The target was the Cupin 2 conserved barrel domain protein from Hyphomicrobiales.

Target sequence: MSDTPNPLDLMVVAPNNTKVLCENERVRVLEFQAKAGDHIGLHEHPEMVVYVLQRGRRSFTDEDGTVTVSDPEVGTAFIRTGRTVHTEEVLEDFRGLLIEFKG

Starting nanobody, numbered sequentially along the chain: EVQLLESGGGEVQPGGSLRLSCAASGFTLSKSIMSWYRQAPGKQREWVSVITPKGGTNYAESVKGRFTISRDNAKNTLYLQMSSLRAEDTAVYYCAKSKRGTPYYVYLYWGQGTLVTVKP

Predicted starting complex, target first:
């Protein structure tokens, strides 16, 4: 079996919105940056911490159809426990760090 | 044992349509992340489309709006409906079942492939 990039990985789905800041065998840190009107297609995240660098409202829709709006202030850190799968509508310009745990 | 058997390939004129099938055995198709890949002559195998257990889909930009991934759970079969076919769609098409390796890379079980030829 060969290693193939995960087609649901955020970096695969939205390469123009992500930049790897650092990475080792346990952690990947992404800078996520998006503008109002951006649509981020179906993607998944491992467990991660999100740190807000630029406040902007975003709407997430999970596979069950549940919609959640997120609008945390600059400097907010929060944990997303476990795996998540959703689409994302960026309603206002947003920038944040995604600190993903590999295992 | 996981087995994947593609069919439905053939020759088609530009602008034509084909429907590919992938009969799965040894697992429940609807509980797996399933994908289509293709490999054109002299090129690396590339991702085409994915469907998740809950029915979410995504497509490579080059096929978006022209190809539709679907499945029939009762037949344990994956499909790829291809339309508006172009010469650059000529390739061997592979059905793939994901076995999760890491969040960033997957291990795949592959079928044998089915050849699609779009005439120049």

Binding was never measured, and every structure and outcome described here is a computational prediction.

Round 1 swapped Gly56 to Asp and Asn58 to Asp in the binder's CDR2 loop, and predicted affinity decreased sharply. Gly56 had lightly touched target Leu42 and Glu63, and Asn58 had grazed target Val13 and Leu42. The variant had no reliable pose. Added negative charge near Glu63 may have been unfavorable, although neither swap was tested alone. The starting design remained the parent sequence.

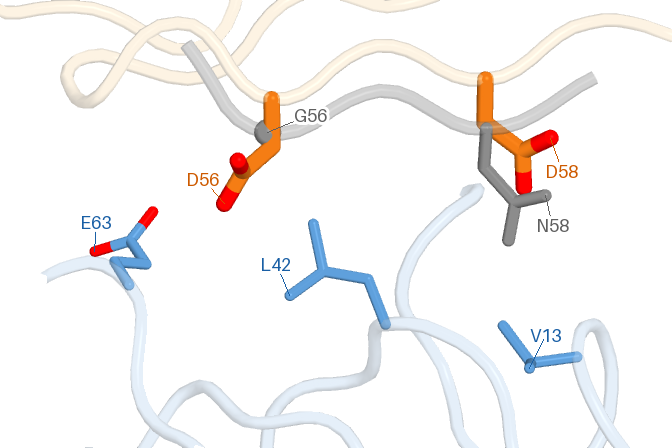
Gly56 to Asp and Asn58 to Asp, with old side chains in gray, new ones in orange, and target Val13, Leu42 and Glu63 in blue. The close-ups each come from a single predicted structure, whose polar contacts are dashed; the text follows the consensus of the predictions, so the two can differ.

In round 2, Tyr104 to Asn and Tyr105 to Leu, both in CDR3, gave a poorer predicted binder. Tyr104 had rested against target Arg28, Glu100 and Lys102 and hydrogen-bonded to Glu100, while Tyr105 lay along target Asp3, Thr4 and Pro5. The variant could not be placed with confidence, perhaps because smaller side chains could not cover these surfaces.

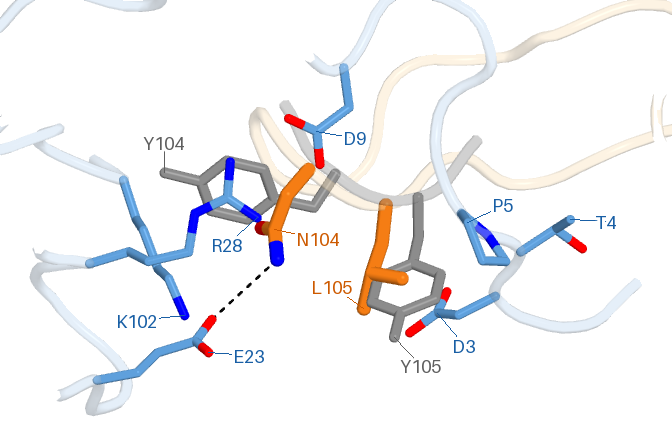
Tyr104 to Asn and Tyr105 to Leu, with target Asp3, Thr4, Pro5, Arg28 and Lys102.

Round 3 changed Ile33 to Thr in CDR1, and predicted affinity increased. Isoleucine had only brushed target Leu8, and threonine made no lasting contact, so the contacts did not explain the gain. A smaller, more polar residue may simply have suited the edge of the interface. Thr33 joined the parent sequence.

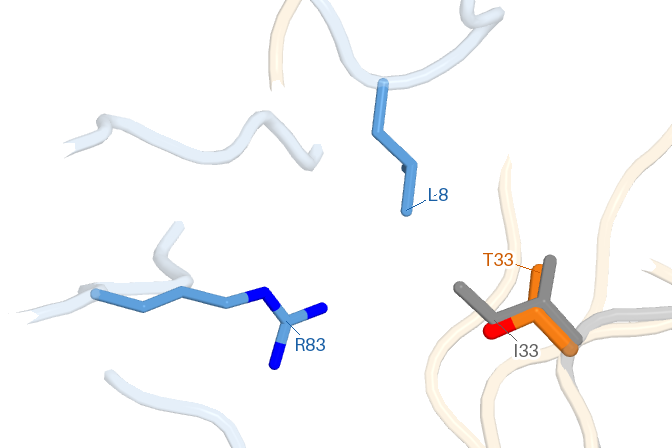
Ile33 to Thr, with target Leu8 and Arg83.

Round 4 tried Tyr104 to Asp alone, with a strongly negative predicted effect. The tyrosine had paired its backbone with target Asn6 as well as making its side-chain contacts, and without it no dependable pose emerged. Aspartate probably offered too little surface and brought a like charge toward target Glu100.

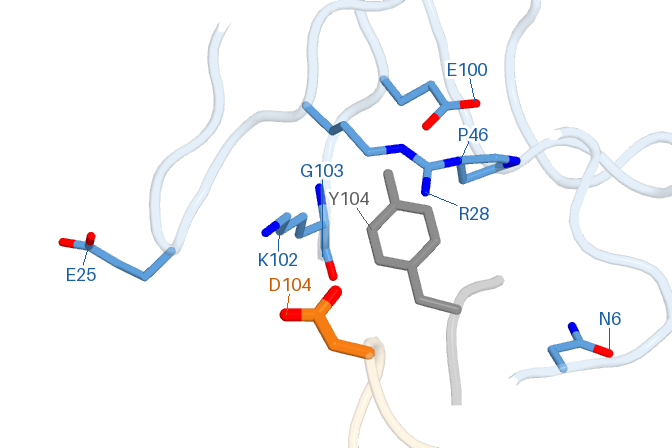
Tyr104 to Asp, overlaid on the parent pose, with target Asn6, Arg28, Glu100 and Lys102.

Pro103 to Gly, in round 5, made a much poorer predicted binder. This CDR3 proline had sat against target Pro46 and formed a backbone hydrogen bond to target Asn6. The variant's placement was uncertain, plausibly because glycine removed a close-fitting ring and loosened the loop.

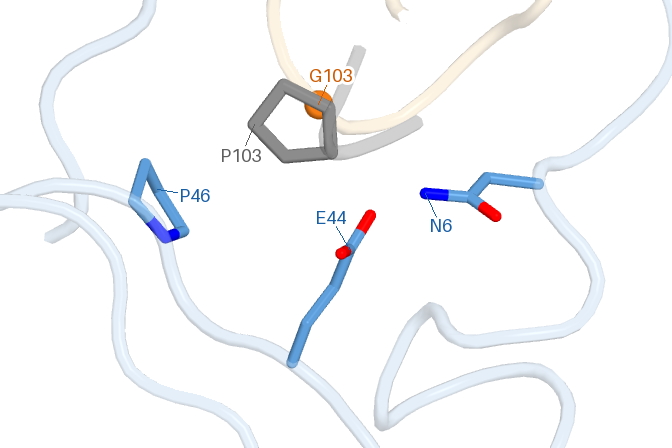
Pro103 to Gly, with target Asn6, Glu44 and Pro46.

Round 6 combined Thr52 to Asn and Gly55 to Tyr in CDR2, and predicted affinity decreased greatly. Thr52 had hydrogen-bonded to target Glu63, which Gly55 just reached. No convincing complex was obtained. A disturbed hydrogen bond or a bulky ring in place of a flexible glycine could each have been responsible.

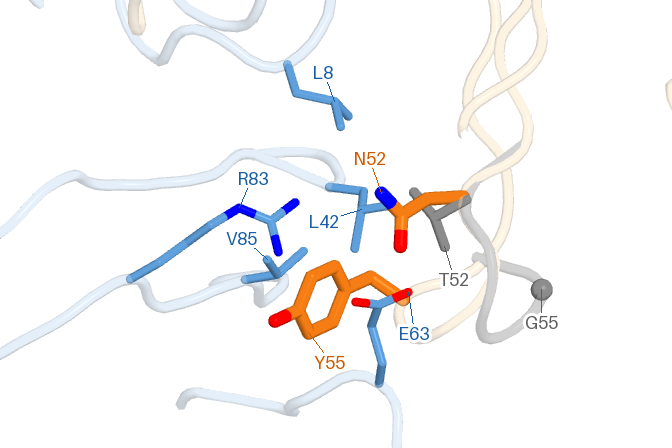
Thr52 to Asn and Gly55 to Tyr, overlaid on the parent pose, with target Leu8, Leu42 and Glu63.

For round 7, Thr52 to Val and Tyr104 to Met, the predicted effect was negative. Valine leaned on target Leu42 and Glu63 but lacked the hydroxyl that had bonded to Glu63. Methionine kept the backbone pairing with target Asn6 and touched Glu23 and Arg28, but gave up Glu100 and Lys102. Binder Val50 also lost contact with target Pro7. Any of these losses might have mattered.

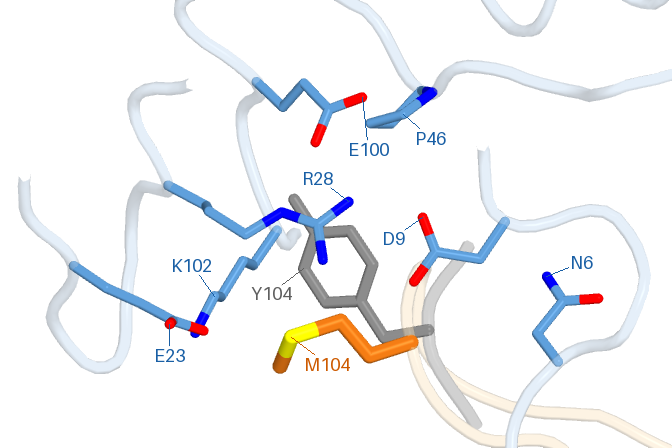
Tyr104 to Met, with target Asn6, Glu23, Arg28, Glu100 and Lys102.

Round 8 swapped Val50 to Ala and Gly56 to Lys, producing a far poorer predicted binder with no trustworthy pose. In the parent sequence, Val50 of CDR2 had made nonpolar contact with target Pro7 and Leu8. Alanine may have been too short for that patch, or lysine too large for the space beside target Leu42 and Glu63, despite its complementary charge.

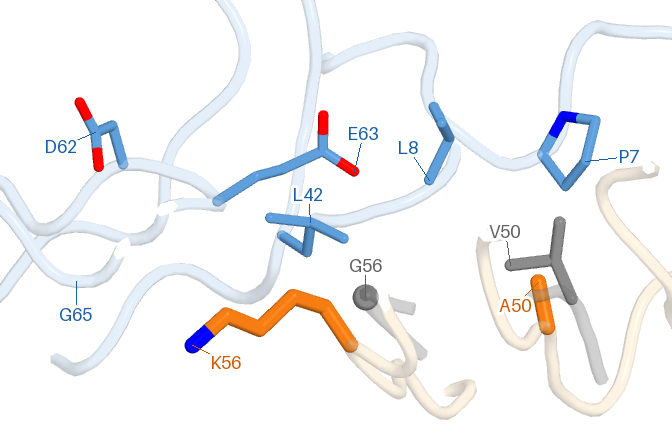
Val50 to Ala and Gly56 to Lys, with target Pro7, Leu8, Leu42 and Glu63.

With Tyr104 to Glu and Tyr105 to Gln in round 9, predicted affinity decreased steeply. Flexible polar chains replaced the rings that had covered target Arg28, Glu100, Lys102 and the stretch from Asp3 to Pro5, and the binding mode became uncertain. As in round 4, the nearby basic residues were apparently not enough to make an acid suitable at binder position 104.

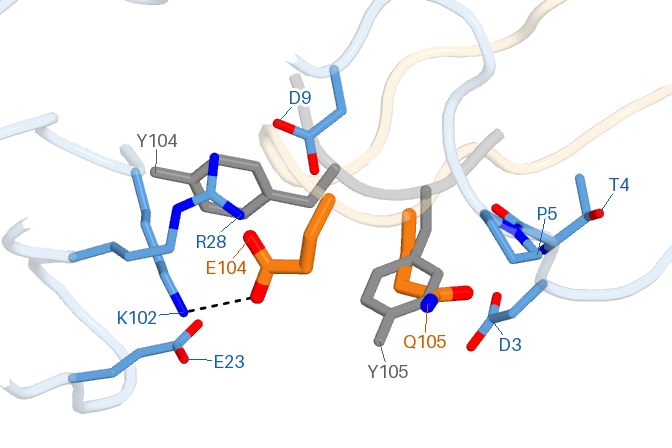
Tyr104 to Glu and Tyr105 to Gln, with target Asp3, Thr4, Pro5, Arg28 and Lys102.

Round 10 paired Lys54 to Arg in CDR2 with Tyr107 to Leu in CDR3, and predicted affinity was essentially unchanged. Arginine preserved the contact with target Glu63 and the salt bridge to Asp64, suggesting that either positive residue could serve. Leucine touched target Asp3 where tyrosine had touched Met1 and Ser2, and binder Tyr104 lost its packing against target Glu100. Neither swap was kept.

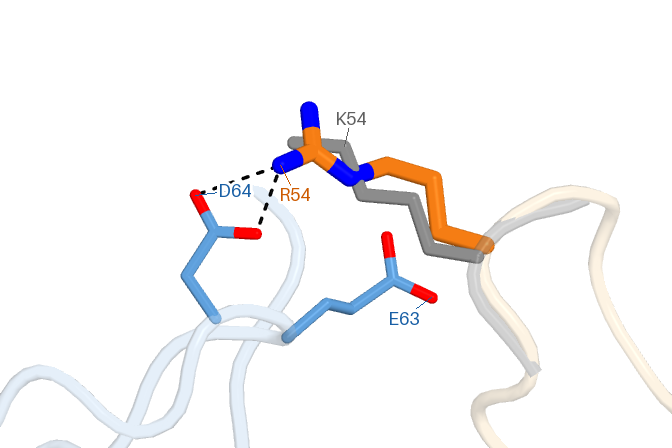
Lys54 to Arg, with target Glu63 and Asp64.

In round 11, Thr102 to Ile and Tyr105 to Trp had a large negative predicted effect. Thr102 had made only glancing contact with target Asn6, whereas Tyr105 had lain along target Asp3 to Pro5. The variant found no well-defined position. Extra bulk in CDR3 was a possible cause, but it could not be assigned to either swap.

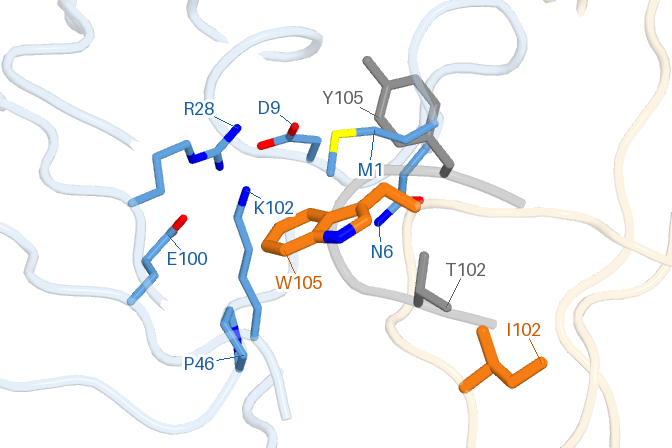
Thr102 to Ile and Tyr105 to Trp, with target Met1, Asn6, Arg28 and Pro46.

Round 12 changed Pro103 to Leu and gave a much poorer predicted binder. Leucine retained the backbone hydrogen bond to target Asn6 and the contact with Pro46, and even reached Glu44, so lost contacts did not account for the result. Taken with the glycine variant, this suggested that the loop depended on the backbone shape imposed by proline.

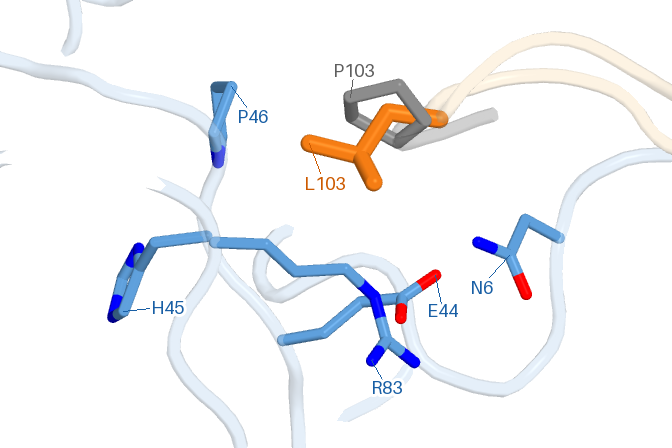
Pro103 to Leu, with target Asn6, Glu44 and Pro46.

Gly56 to Leu was tested alone in round 13, and predicted affinity decreased. Leucine pressed against target Leu42 and Glu63, which glycine had scarcely reached, but the hydrogen bond from binder Thr52 to Glu63 disappeared. Crowding at position 56 would explain this, and would also fit the earlier pairs that placed Asp or Lys there.

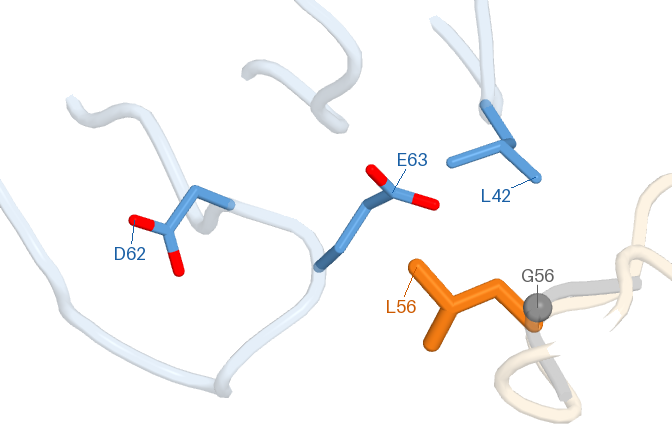
Gly56 to Leu, with target Leu42, Asp62 and Glu63.

Round 14 combined Thr52 to Val and Tyr107 to Thr, and the predicted effect was neutral. Val52 traded the hydrogen bond to target Glu63 for nonpolar contact with Leu8 and Leu42. Thr107 left target Met1 and Ser2 and hydrogen-bonded to Asp3, while binder Tyr104 stopped packing against target Glu100. The tolerance of valine here hinted that Met104 had been the costlier swap in round 7. The parent sequence stayed as it was.

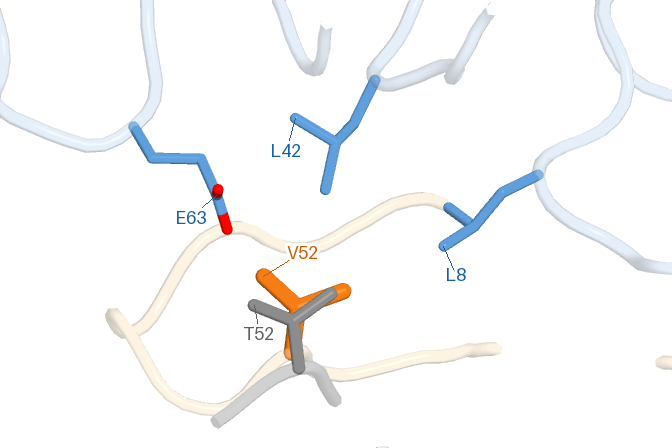
Thr52 to Val, with target Leu8, Leu42 and Glu63.

In round 15, Ser35 to Glu in CDR1 and Thr57 to Phe in CDR2 left predicted affinity about level. Glu35 made fuller contact with target Pro7 than serine had, while Phe57, like threonine, only skimmed target Leu42. Binder Pro103 gained contact with target Lys102, but binder Arg100 approached the like-charged target Arg83. Small gains and costs may have cancelled, and the pair was not retained.

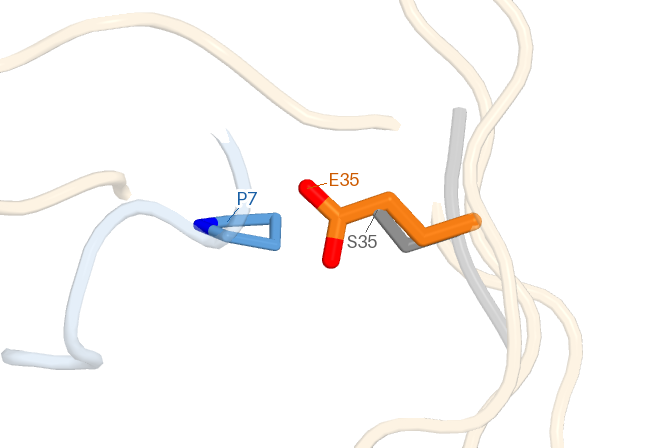
Ser35 to Glu, with target Pro7.

Round 16 swapped Gly101 to Thr and Tyr107 to Ser in CDR3, and predicted affinity increased greatly. Glycine had made no stable contact, whereas Thr101 lay against target Asp3 and hydrogen-bonded to it. Ser107 gave up target Met1 and Ser2 and only grazed Asp3. Binder Arg100 gained a salt bridge to target Glu44 and settled against Arg83 despite their shared charge. The new polar contacts probably helped, though the smaller residue at 107 may also have made room. Both swaps entered the parent sequence.

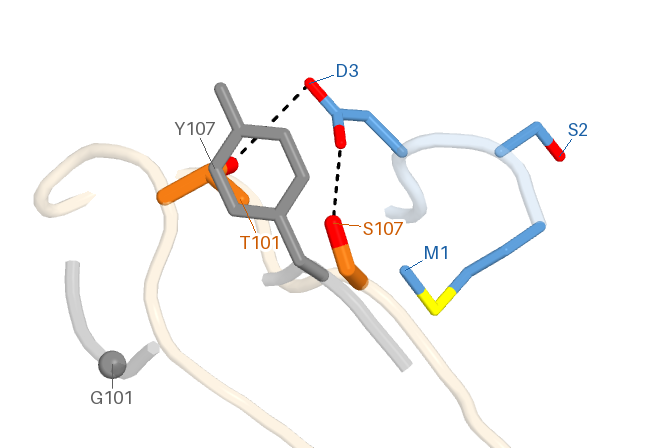
Gly101 to Thr and Tyr107 to Ser, with target Met1, Ser2 and Asp3.

Ser98 to Leu and Leu108 to Pro, near the two ends of CDR3, gave a better predicted binder in round 17. Serine had no persistent partner, but Leu98 reached target Pro7. Pro108 kept the contact with target Thr4, and binder Tyr104 lost one with target Asp9. Better nonpolar coverage of Pro7, a stiffer loop, or both could have contributed. The pair was carried forward.

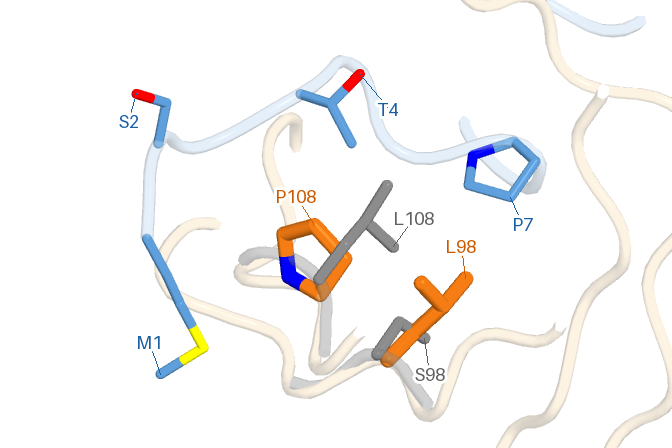
Ser98 to Leu and Leu108 to Pro, with target Met1, Ser2, Thr4 and Pro7.

Round 18 tried Lys54 to Phe and Thr101 to Gly, and the predicted effect was strongly negative. Phenylalanine still touched target Glu63 but could not form the salt bridge to Asp64. Gly101 lost its hold on target Asp3, and binder Arg100 no longer rested against target Arg83. Polar interactions vanished from both loops at once, so their separate worth remained unknown.

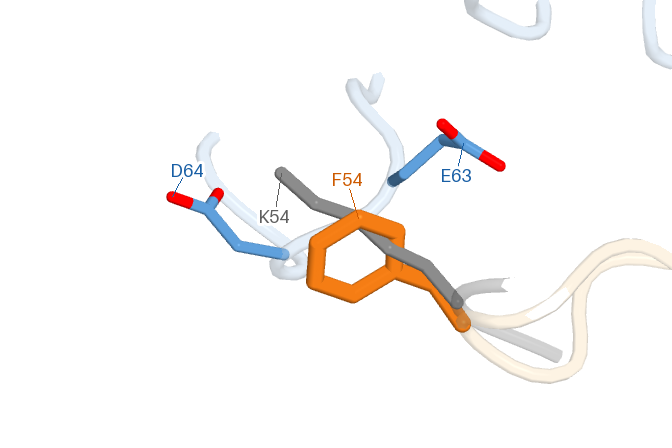
Lys54 to Phe, with target Glu63 and Asp64.

Round 19 changed Tyr105 to Arg, with no appreciable change in predicted affinity. Arginine covered target Asp3, Thr4 and Pro5 as tyrosine had, and added a salt bridge to Asp3 and a hydrogen bond to its backbone. Binder Tyr104 regained target Asp9, but binder Thr101 lost its packing against Asp3, which may have offset the gains. Tyr105 was retained.

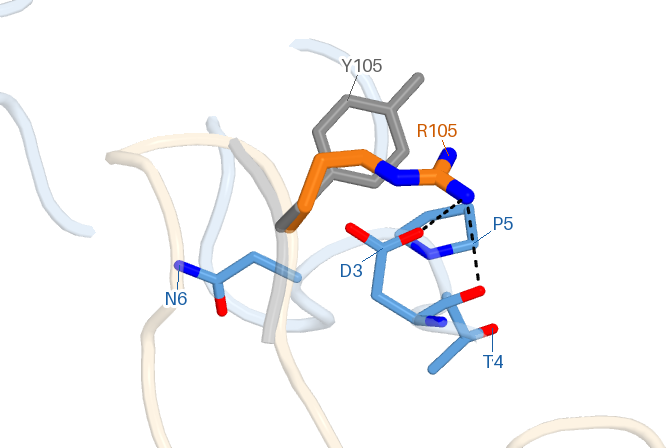
Tyr105 to Arg, with target Asp3, Thr4, Pro5 and Asn6.

The best design was the parent sequence from round 17, a far better predicted binder than the start, with a confidently modelled interface. It carried Ile33 to Thr, Ser98 to Leu, Gly101 to Thr, Tyr107 to Ser and Leu108 to Pro.

Final sequence: EVQLLESGGGEVQPGGSLRLSCAASGFTLSKSTMSWYRQAPGKQREWVSVITPKGGTNYAESVKGRFTISRDNAKNTLYLQMSSLRAEDTAVYYCAKLKRTTPYYVSPYWGQGTLVTVKP

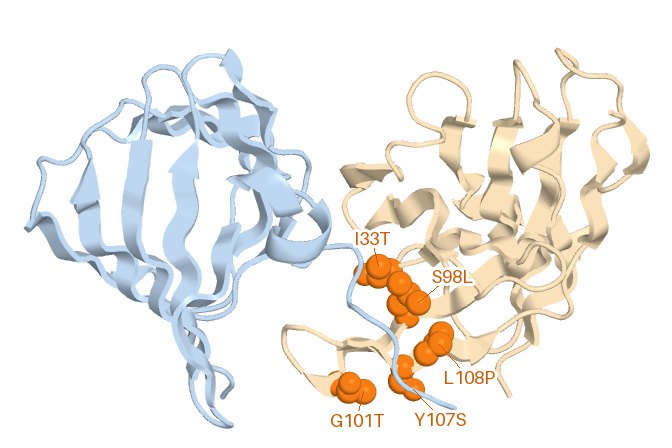
The whole final complex, with the target in pale blue, the binder in pale orange, and side chains that differ from the start as orange spheres.

Overall, the predictions favored a CDR3 that followed the target's N-terminal segment, with backbone hydrogen bonds from binder Pro103 and Tyr104 to target Asn6 and from binder Val106 to target Thr4. The clearest preferences were a rigid proline at 103 and a tyrosine at 104 spanning target Arg28, Glu100 and Lys102. Position 105 accepted Tyr or Arg along target Asp3 to Pro5. A hydrogen-bonding Thr101 with a small Ser107 was favored as a pair, as was Leu98 with Pro108, where Leu98 joined binder Trp47 and Val50 in a nonpolar cluster around target Pro7.

In CDR2, the predictions favored a positive residue at 54 facing target Asp64, a compact Thr or possibly Val at 52, and glycine at 56, although the evidence for 52 and 54 came from paired swaps. Threonine was preferred to isoleucine at 33. The changes to avoid for predicted affinity were replacing Pro103, replacing Tyr104 (especially with an acid) and adding a side chain at 56. Extra contact alone was a poor guide, since leucine at either 56 or 103 touched more of the target and still gave a poorer predicted binder.